# Minibinder design against ribonuclease P protein component 2

The target is ribonuclease P protein component 2 from DPANN group archaea, possibly a single domain of it: MKIKPMLPSLKEKKRYISFEIVSKEKFSADETAEAVNSSVLELLGTLETGKAGILFLKDKFQNNAGVVKTGHRYVDKVRTALALIKNIDNRDVVFRTRIVSGTLKKAINKFNEIKRTER

The starting design is a minibinder of 64 residues: QSLAERIIDAFKRFSDENSPAFKAGVSLIKEYRSGKSSDSKTLEKLIDAFAKFLSENDLIIDDD

The site combines a helical surface, including target L43, T80, A83 and L84, with a stretch of strand and loop from V93 to G102. Basic side chains such as R15, R79, R96 and K106 lie in and around it. The binder covers the helical surface with its first and third helices and lays its C-terminal tail along the strand.

All structures and effects described here come from modelling, with no experimental test. Each candidate is made from the incumbent, the best design up to that point, and compared with it.

## 1. A51->M

With A51->M in the binder's third helix, predicted binding is weaker. A51 rests against target D76, and its backbone hydrogen-bonds to R79. The methionine candidate has no reliable bound structure, so its contacts are unknown, but a long side chain may not fit where a methyl group sits. The starting design remains the incumbent.

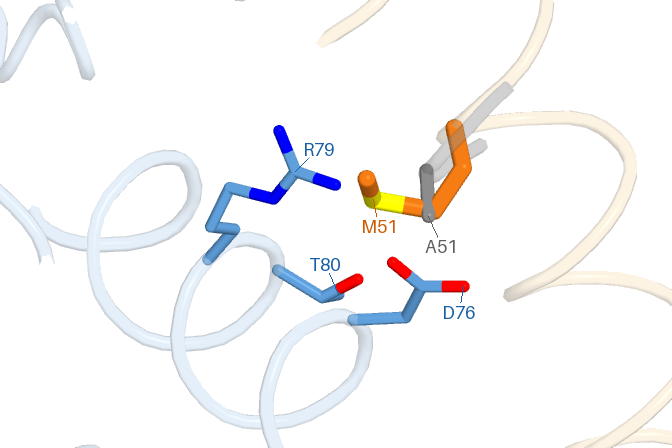
A51->M beside target D76, R79 and T80, with the old side chain gray, the new one orange and target residues blue. Here and below, any dashes link polar atoms that lie close in one sampled model; the text goes by what most predictions agree on, which may be fewer bonds.

## 2. L3->F and N57->S

Pairing L3->F with N57->S weakens the modelled interaction. In the incumbent, L3 of the first helix meets target L43, while N57 of the third only grazes R96. The candidate cannot be placed on the target with confidence, and neither the larger ring nor the shorter polar group can be singled out. Both are dropped.

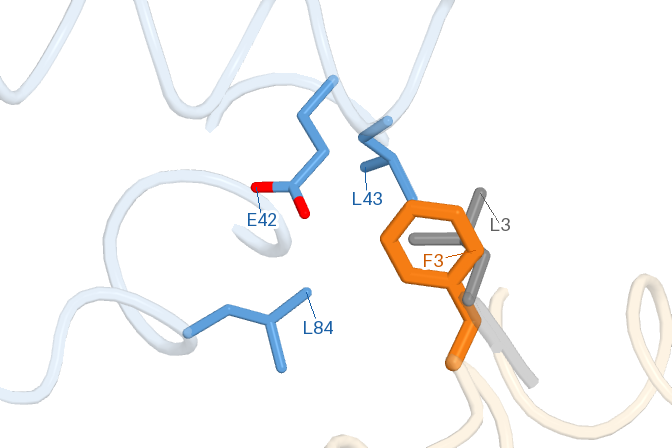
L3->F with target E42, L43 and L84.

## 3. R13->V and F50->Y

Predicted binding is weaker with R13->V and F50->Y. Binder R13, in the first helix, hydrogen-bonds to the backbone of target A83 and V93, which a valine side chain cannot do. F50, in the third helix, lies on T80 and A83, where an added hydroxyl might lack a partner. Either could matter, but the binding arrangement is uncertain. Neither is kept.

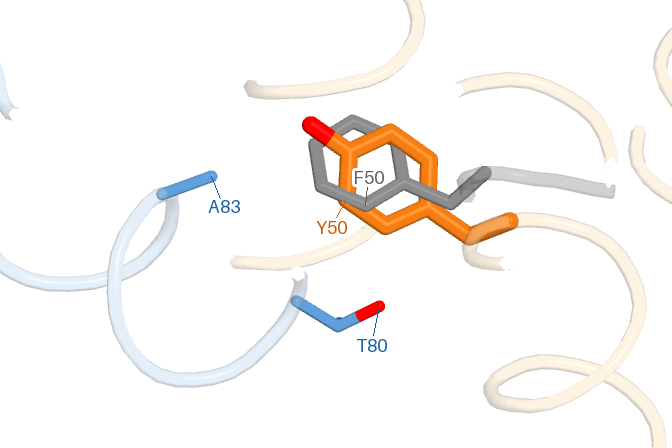
F50->Y with target T80 and A83.

## 4. F50->W and A51->Q

F50->W and A51->Q together make the modelled interaction weaker. These neighbours normally sit against target T80 and A83, and D76, respectively. Enlarging both may crowd the meeting of the binder and target helices, though no dependable complex emerges to show this. The incumbent stands.

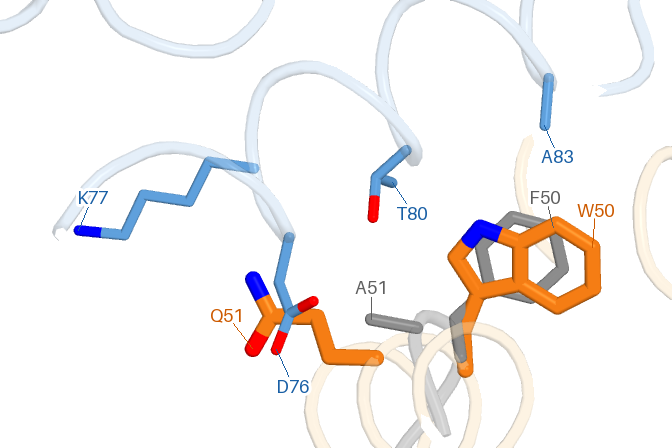
F50->W and A51->Q with target D76, K77, T80 and A83.

## 5. R13->M and L59->V

For R13->M with L59->V, predicted binding is weaker. Methionine keeps much of arginine's length but cannot donate its hydrogen bonds to the target backbone. Valine shortens the tail residue that lies against target I99 and I114. With the pose unresolved, the two effects cannot be separated, and the pair is set aside.

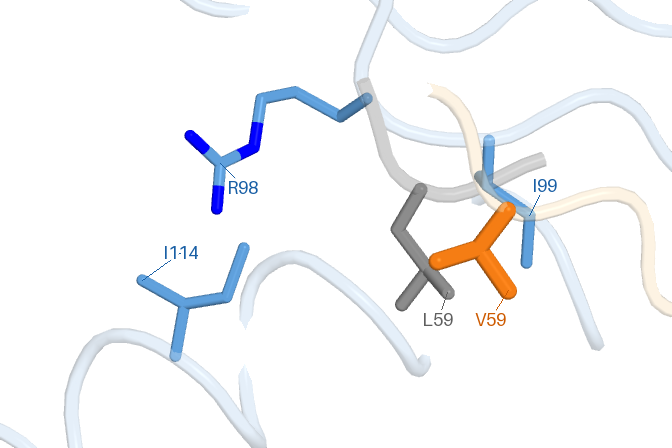
L59->V with target R98, I99 and I114.

## 6. E44->W and A51->R

The modelled interaction gets weaker with E44->W and A51->R, both in the third helix. Tryptophan removes the charge that pairs binder E44 with target K77. Arginine at 51 could in principle pair with target D76, but it also brings bulk and positive charge close to R79. No trustworthy pose distinguishes these possibilities, and neither substitution is retained.

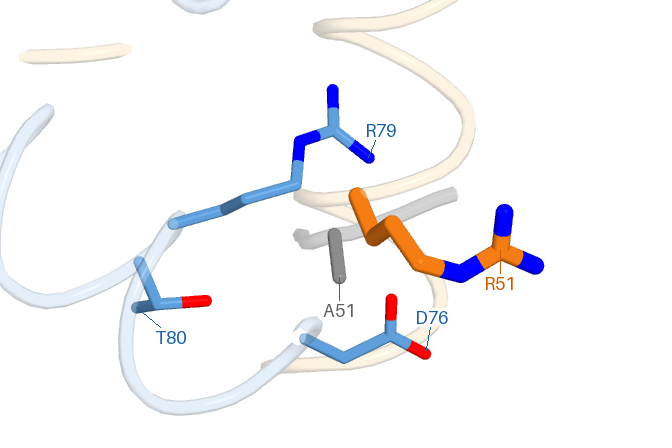
A51->R with target D76, R79 and T80.

## 7. I47->T and I61->Y

With I47->T and I61->Y, predicted binding is stronger. In the third helix, T47 still touches target K77 and T80 but no longer reaches L43. In the tail, Y61 keeps the side-chain contacts with I99 and K110, while its backbone now hydrogen-bonds to R98 and V100 in place of S101.

Binder I60 gains a backbone hydrogen bond to R98, and both L59 and I60 now lean on that residue. L3 loses target L43, L59 loses I114 and I60 loses V100. The tail appears to have shifted into a better strand-like pairing, which could explain the gain, although neither substitution is tested alone. This candidate becomes the incumbent.

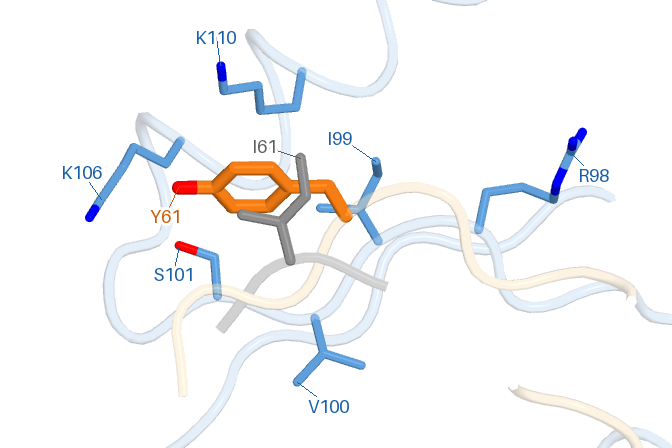
I61->Y with target R98, I99, V100, S101, K106 and K110.

## 8. D64->Q

D64->Q, at the binder's C-terminus, leaves predicted binding essentially unchanged. A hydrogen bond to target R15 replaces the salt bridge, the side chain still rests against that arginine, and binder L3 regains L43. A neutral polar group seems to serve about as well as a charged one here. The incumbent keeps D64.

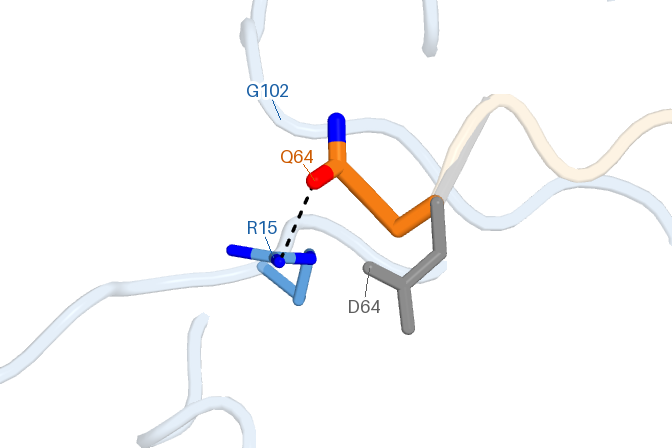
D64->Q with target R15 and G102.

## 9. R6->Q

R6->Q in the first helix strengthens the modelled interaction. Arginine forms a salt bridge with target E42, whereas glutamine only brushes E42 and L84, so the contacts do not explain the gain. Removing a positive charge may help against a largely basic site. Q6 joins T47 and Y61 in the new incumbent.

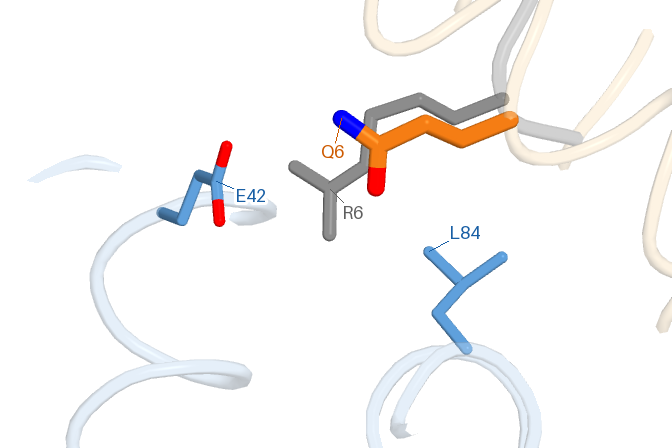
R6->Q with target E42 and L84.

## 10. A51->V

Predicted binding is much weaker with A51->V. Valine still touches target D76, but binder L3 loses E42 and D58 loses R98. Methionine, glutamine and arginine at 51 also appear in weaker candidates, the last two alongside other substitutions. The common thread suggests little room beyond alanine, and valine's branching also suits a helix poorly. A51 stays.

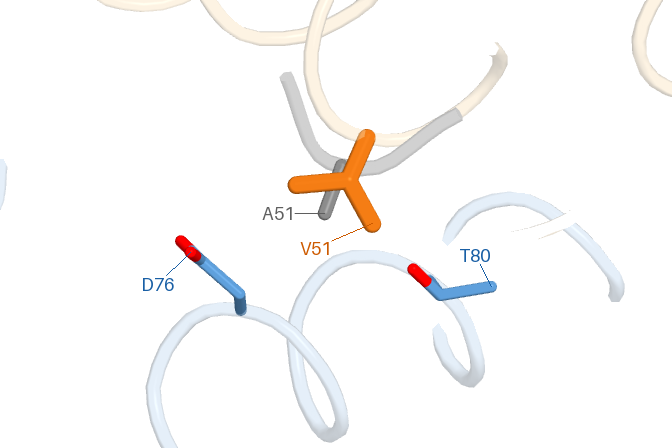
A51->V with target D76 and T80.

## 11. T47->I and I60->E

Combining T47->I with I60->E makes the modelled interaction much weaker. The first restores the original residue near target T80. The second puts a charge on a tail residue that lies against R98 and I114 and pairs with the R98 backbone. Glutamate may be a poor substitute for that nonpolar contact, but the pose is unreliable and the reversal could also contribute. T47 and I60 remain.

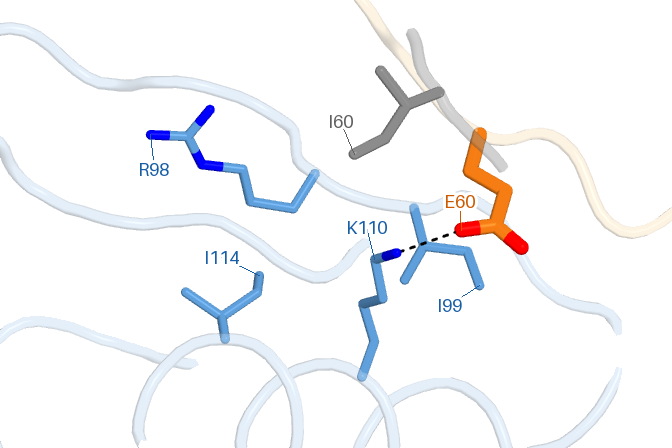
I60->E with target R98, I99, K110 and I114.

## 12. R13->N and D64->L

R13->N with D64->L gives much weaker predicted binding. N13 makes no lasting contact, giving up arginine's hydrogen bonds to the backbone of target A83 and V93 and its contact with K86. L64 still touches R15, but binder D62 and D63 lose their salt bridges to it.

Valine, methionine and asparagine all lack arginine's combination of reach and hydrogen-bond donors. That fits the weaker candidates at position 13, though each carries a second substitution. The incumbent is unchanged.

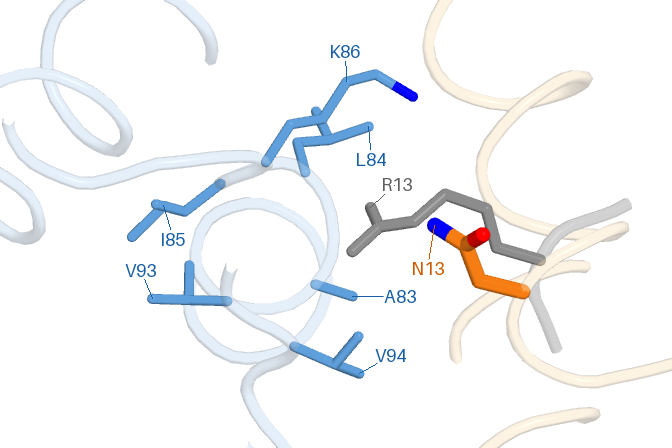
R13->N with target A83, L84, I85, K86, V93 and V94.

## 13. L59->F

The modelled interaction is much weaker after L59->F. In the incumbent, this leucine at the start of the tail nestles among target R79, R98, I99 and V100. Phenylalanine keeps only R79 and V100. Binder Y61 also loses its backbone hydrogen bond to R98, I60 loses I114, and F14 loses A83. The rigid ring seems to unseat the tail, and L59 is retained.

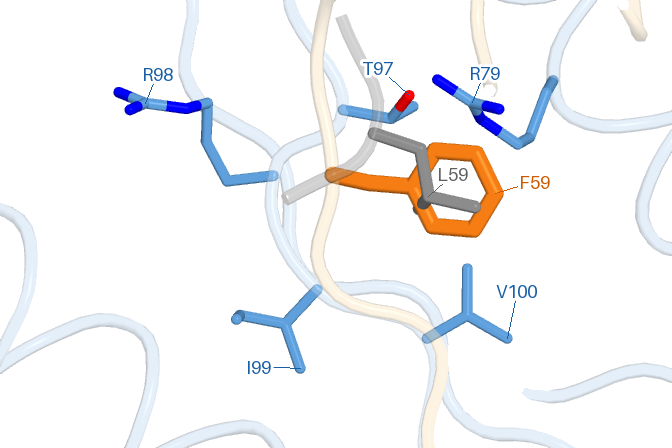
L59->F with target R79, T97, R98, I99 and V100.

## 14. L59->V

L59->V, this time alone, leaves predicted binding much weaker. Valine trades leucine's contacts for one with target T97. The backbone bond from binder Y61 to R98 is again lost, as are the contacts of I60 with R98 and L54 with R79. Binder I7 gains T80 and E44 pairs with K77, but D48 comes near the like-charged D76.

Since both a larger and a smaller nonpolar residue disturb the tail, leucine's shape probably matters. It stays in place.

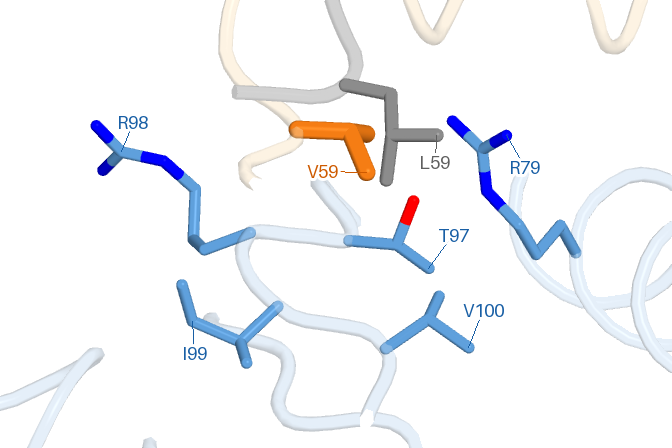
L59->V with target R79, T97, R98, I99 and V100.

## 15. L3->H and Y61->M

With L3->H and Y61->M, the modelled interaction gets much weaker. Binder L3 touches target E42, and Y61 lies on I99 and K110 while its backbone pairs with R98 and V100. Flexible methionine might support that pairing less well than a ring, but there is no credible pose, and the more polar histidine could also be responsible. Neither is adopted.

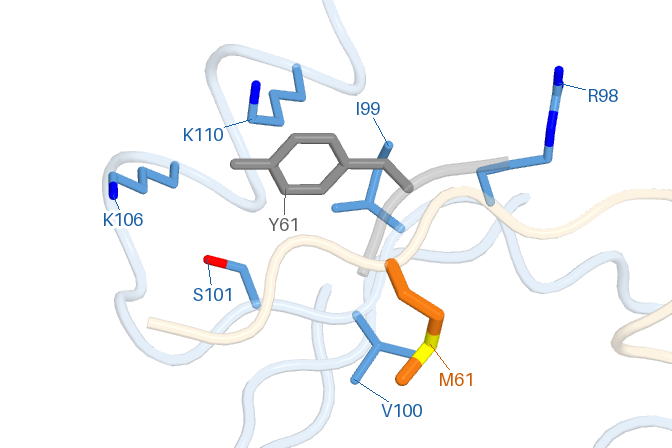
Y61->M with target R98, I99, V100, S101, K106 and K110.

## 16. L3->F and F14->Y

Predicted binding is much weaker for L3->F with F14->Y, both in the first helix. F3 touches target L43 in place of E42. F14 sits against A83 and V94, whereas Y14 only skims V94, F95 and R96, suggesting that the hydroxyl fits this nonpolar patch poorly.

Binder L54 gains A83 and D58 rearranges around R96 and R98, while I60 loses its packing against R98 and D62 its salt bridge to R15. L3->F also appears in an earlier weaker pair, so tyrosine cannot take all the blame. Both are discarded.

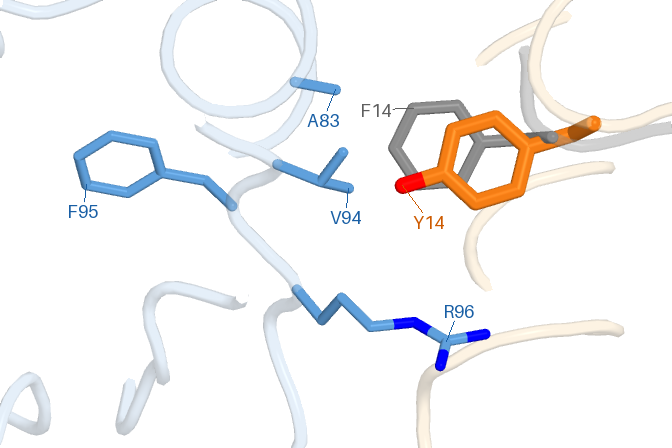
F14->Y with target A83, V94, F95 and R96.

## 17. I7->A and F14->H

I7->A and F14->H greatly weaken the modelled interaction. Alanine cuts back the first-helix side chain that meets target L84, and histidine offers a smaller, more polar ring to A83 and V94. Loss of nonpolar packing is a plausible cause, although the bound structure is too uncertain to confirm it or divide the effect. The incumbent holds.

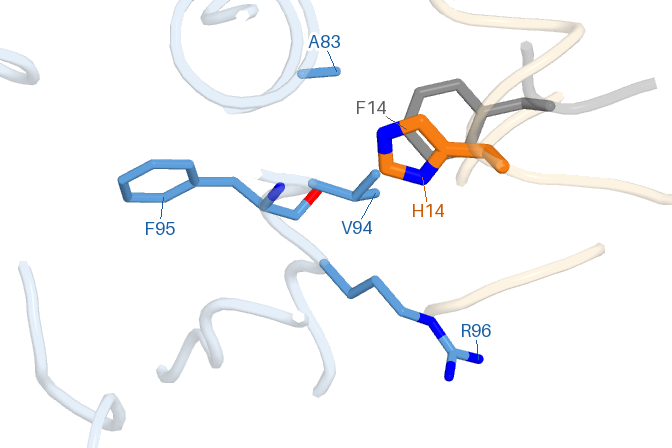
F14->H with target A83, V94, F95 and R96.

## 18. S55->N and N57->L

With S55->N and N57->L in the third helix, predicted binding is stronger. N55 preserves serine's hydrogen bond to target R79, and position 57 has no persistent target contact before or after. Nearby, binder L54 gains A83, and D58 settles against R96 and hydrogen-bonds to the T97 backbone, while L59 loses R98 and I99.

The end of the helix may be better seated, perhaps helped by leucine's preference for helices, but the contributions are not isolated. Both substitutions pass into the new incumbent.

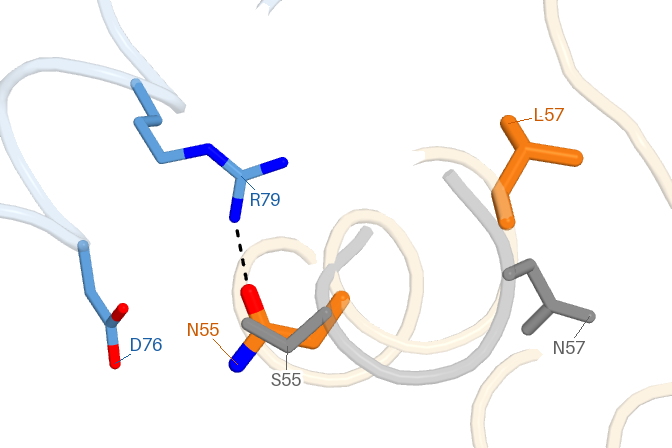
S55->N and N57->L, with target D76 and R79 drawn.

## The resulting design

The best design overall is candidate 18: QSLAEQIIDAFKRFSDENSPAFKAGVSLIKEYRSGKSSDSKTLEKLTDAFAKFLNELDLIYDDD

It carries R6->Q, I47->T, S55->N, N57->L and I61->Y. Its predicted binding is much stronger than that of the starting design, and its interface is modelled with confidence.

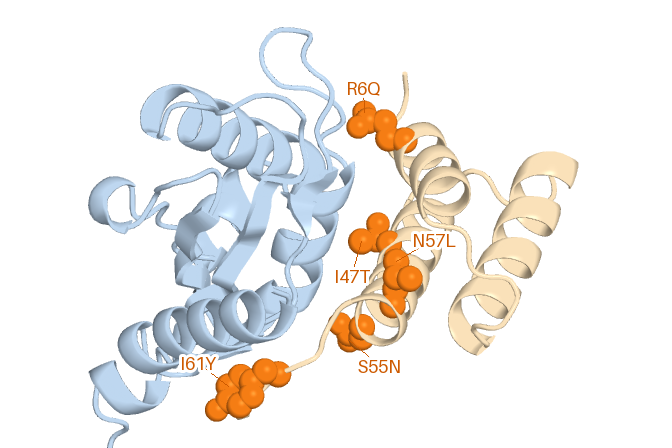
The whole final complex, with the target pale blue, the binder pale orange and side chains that differ from the start as orange spheres.

## What this target wants from a binder

On the helical surface, the predictions favor nonpolar binder residues: I7 against target L84, F14 against A83 and V94, F50 against T80 and A83, and L54 against R79 and A83. They also favor a long hydrogen-bond donor, R13, reaching the target backbone at A83 and V93. Support for these comes from contacts and paired substitutions. Single substitutions give firmer support to a small alanine at 51 and to glutamine over arginine at 6, which hydrogen-bonds to target E42 in the final model.

Along the strand, the predictions favor leucine at binder 59, then I60 and Y61 pairing backbone to backbone with target R98 and V100 while their side chains cover I114, I99 and K110. Polar and acidic groups complete the modelled interface: binder N55 meets target R79, D58 meets R96, and D62 to D64 meet K13, R15 and K106, although glutamine does about as well at 64.

The clearest things to avoid, on these predictions, are extra bulk at binder 51 and a larger or smaller side chain at 59. More tentatively, they argue against replacing R13, putting a polar ring at 14 or placing a charge at 60.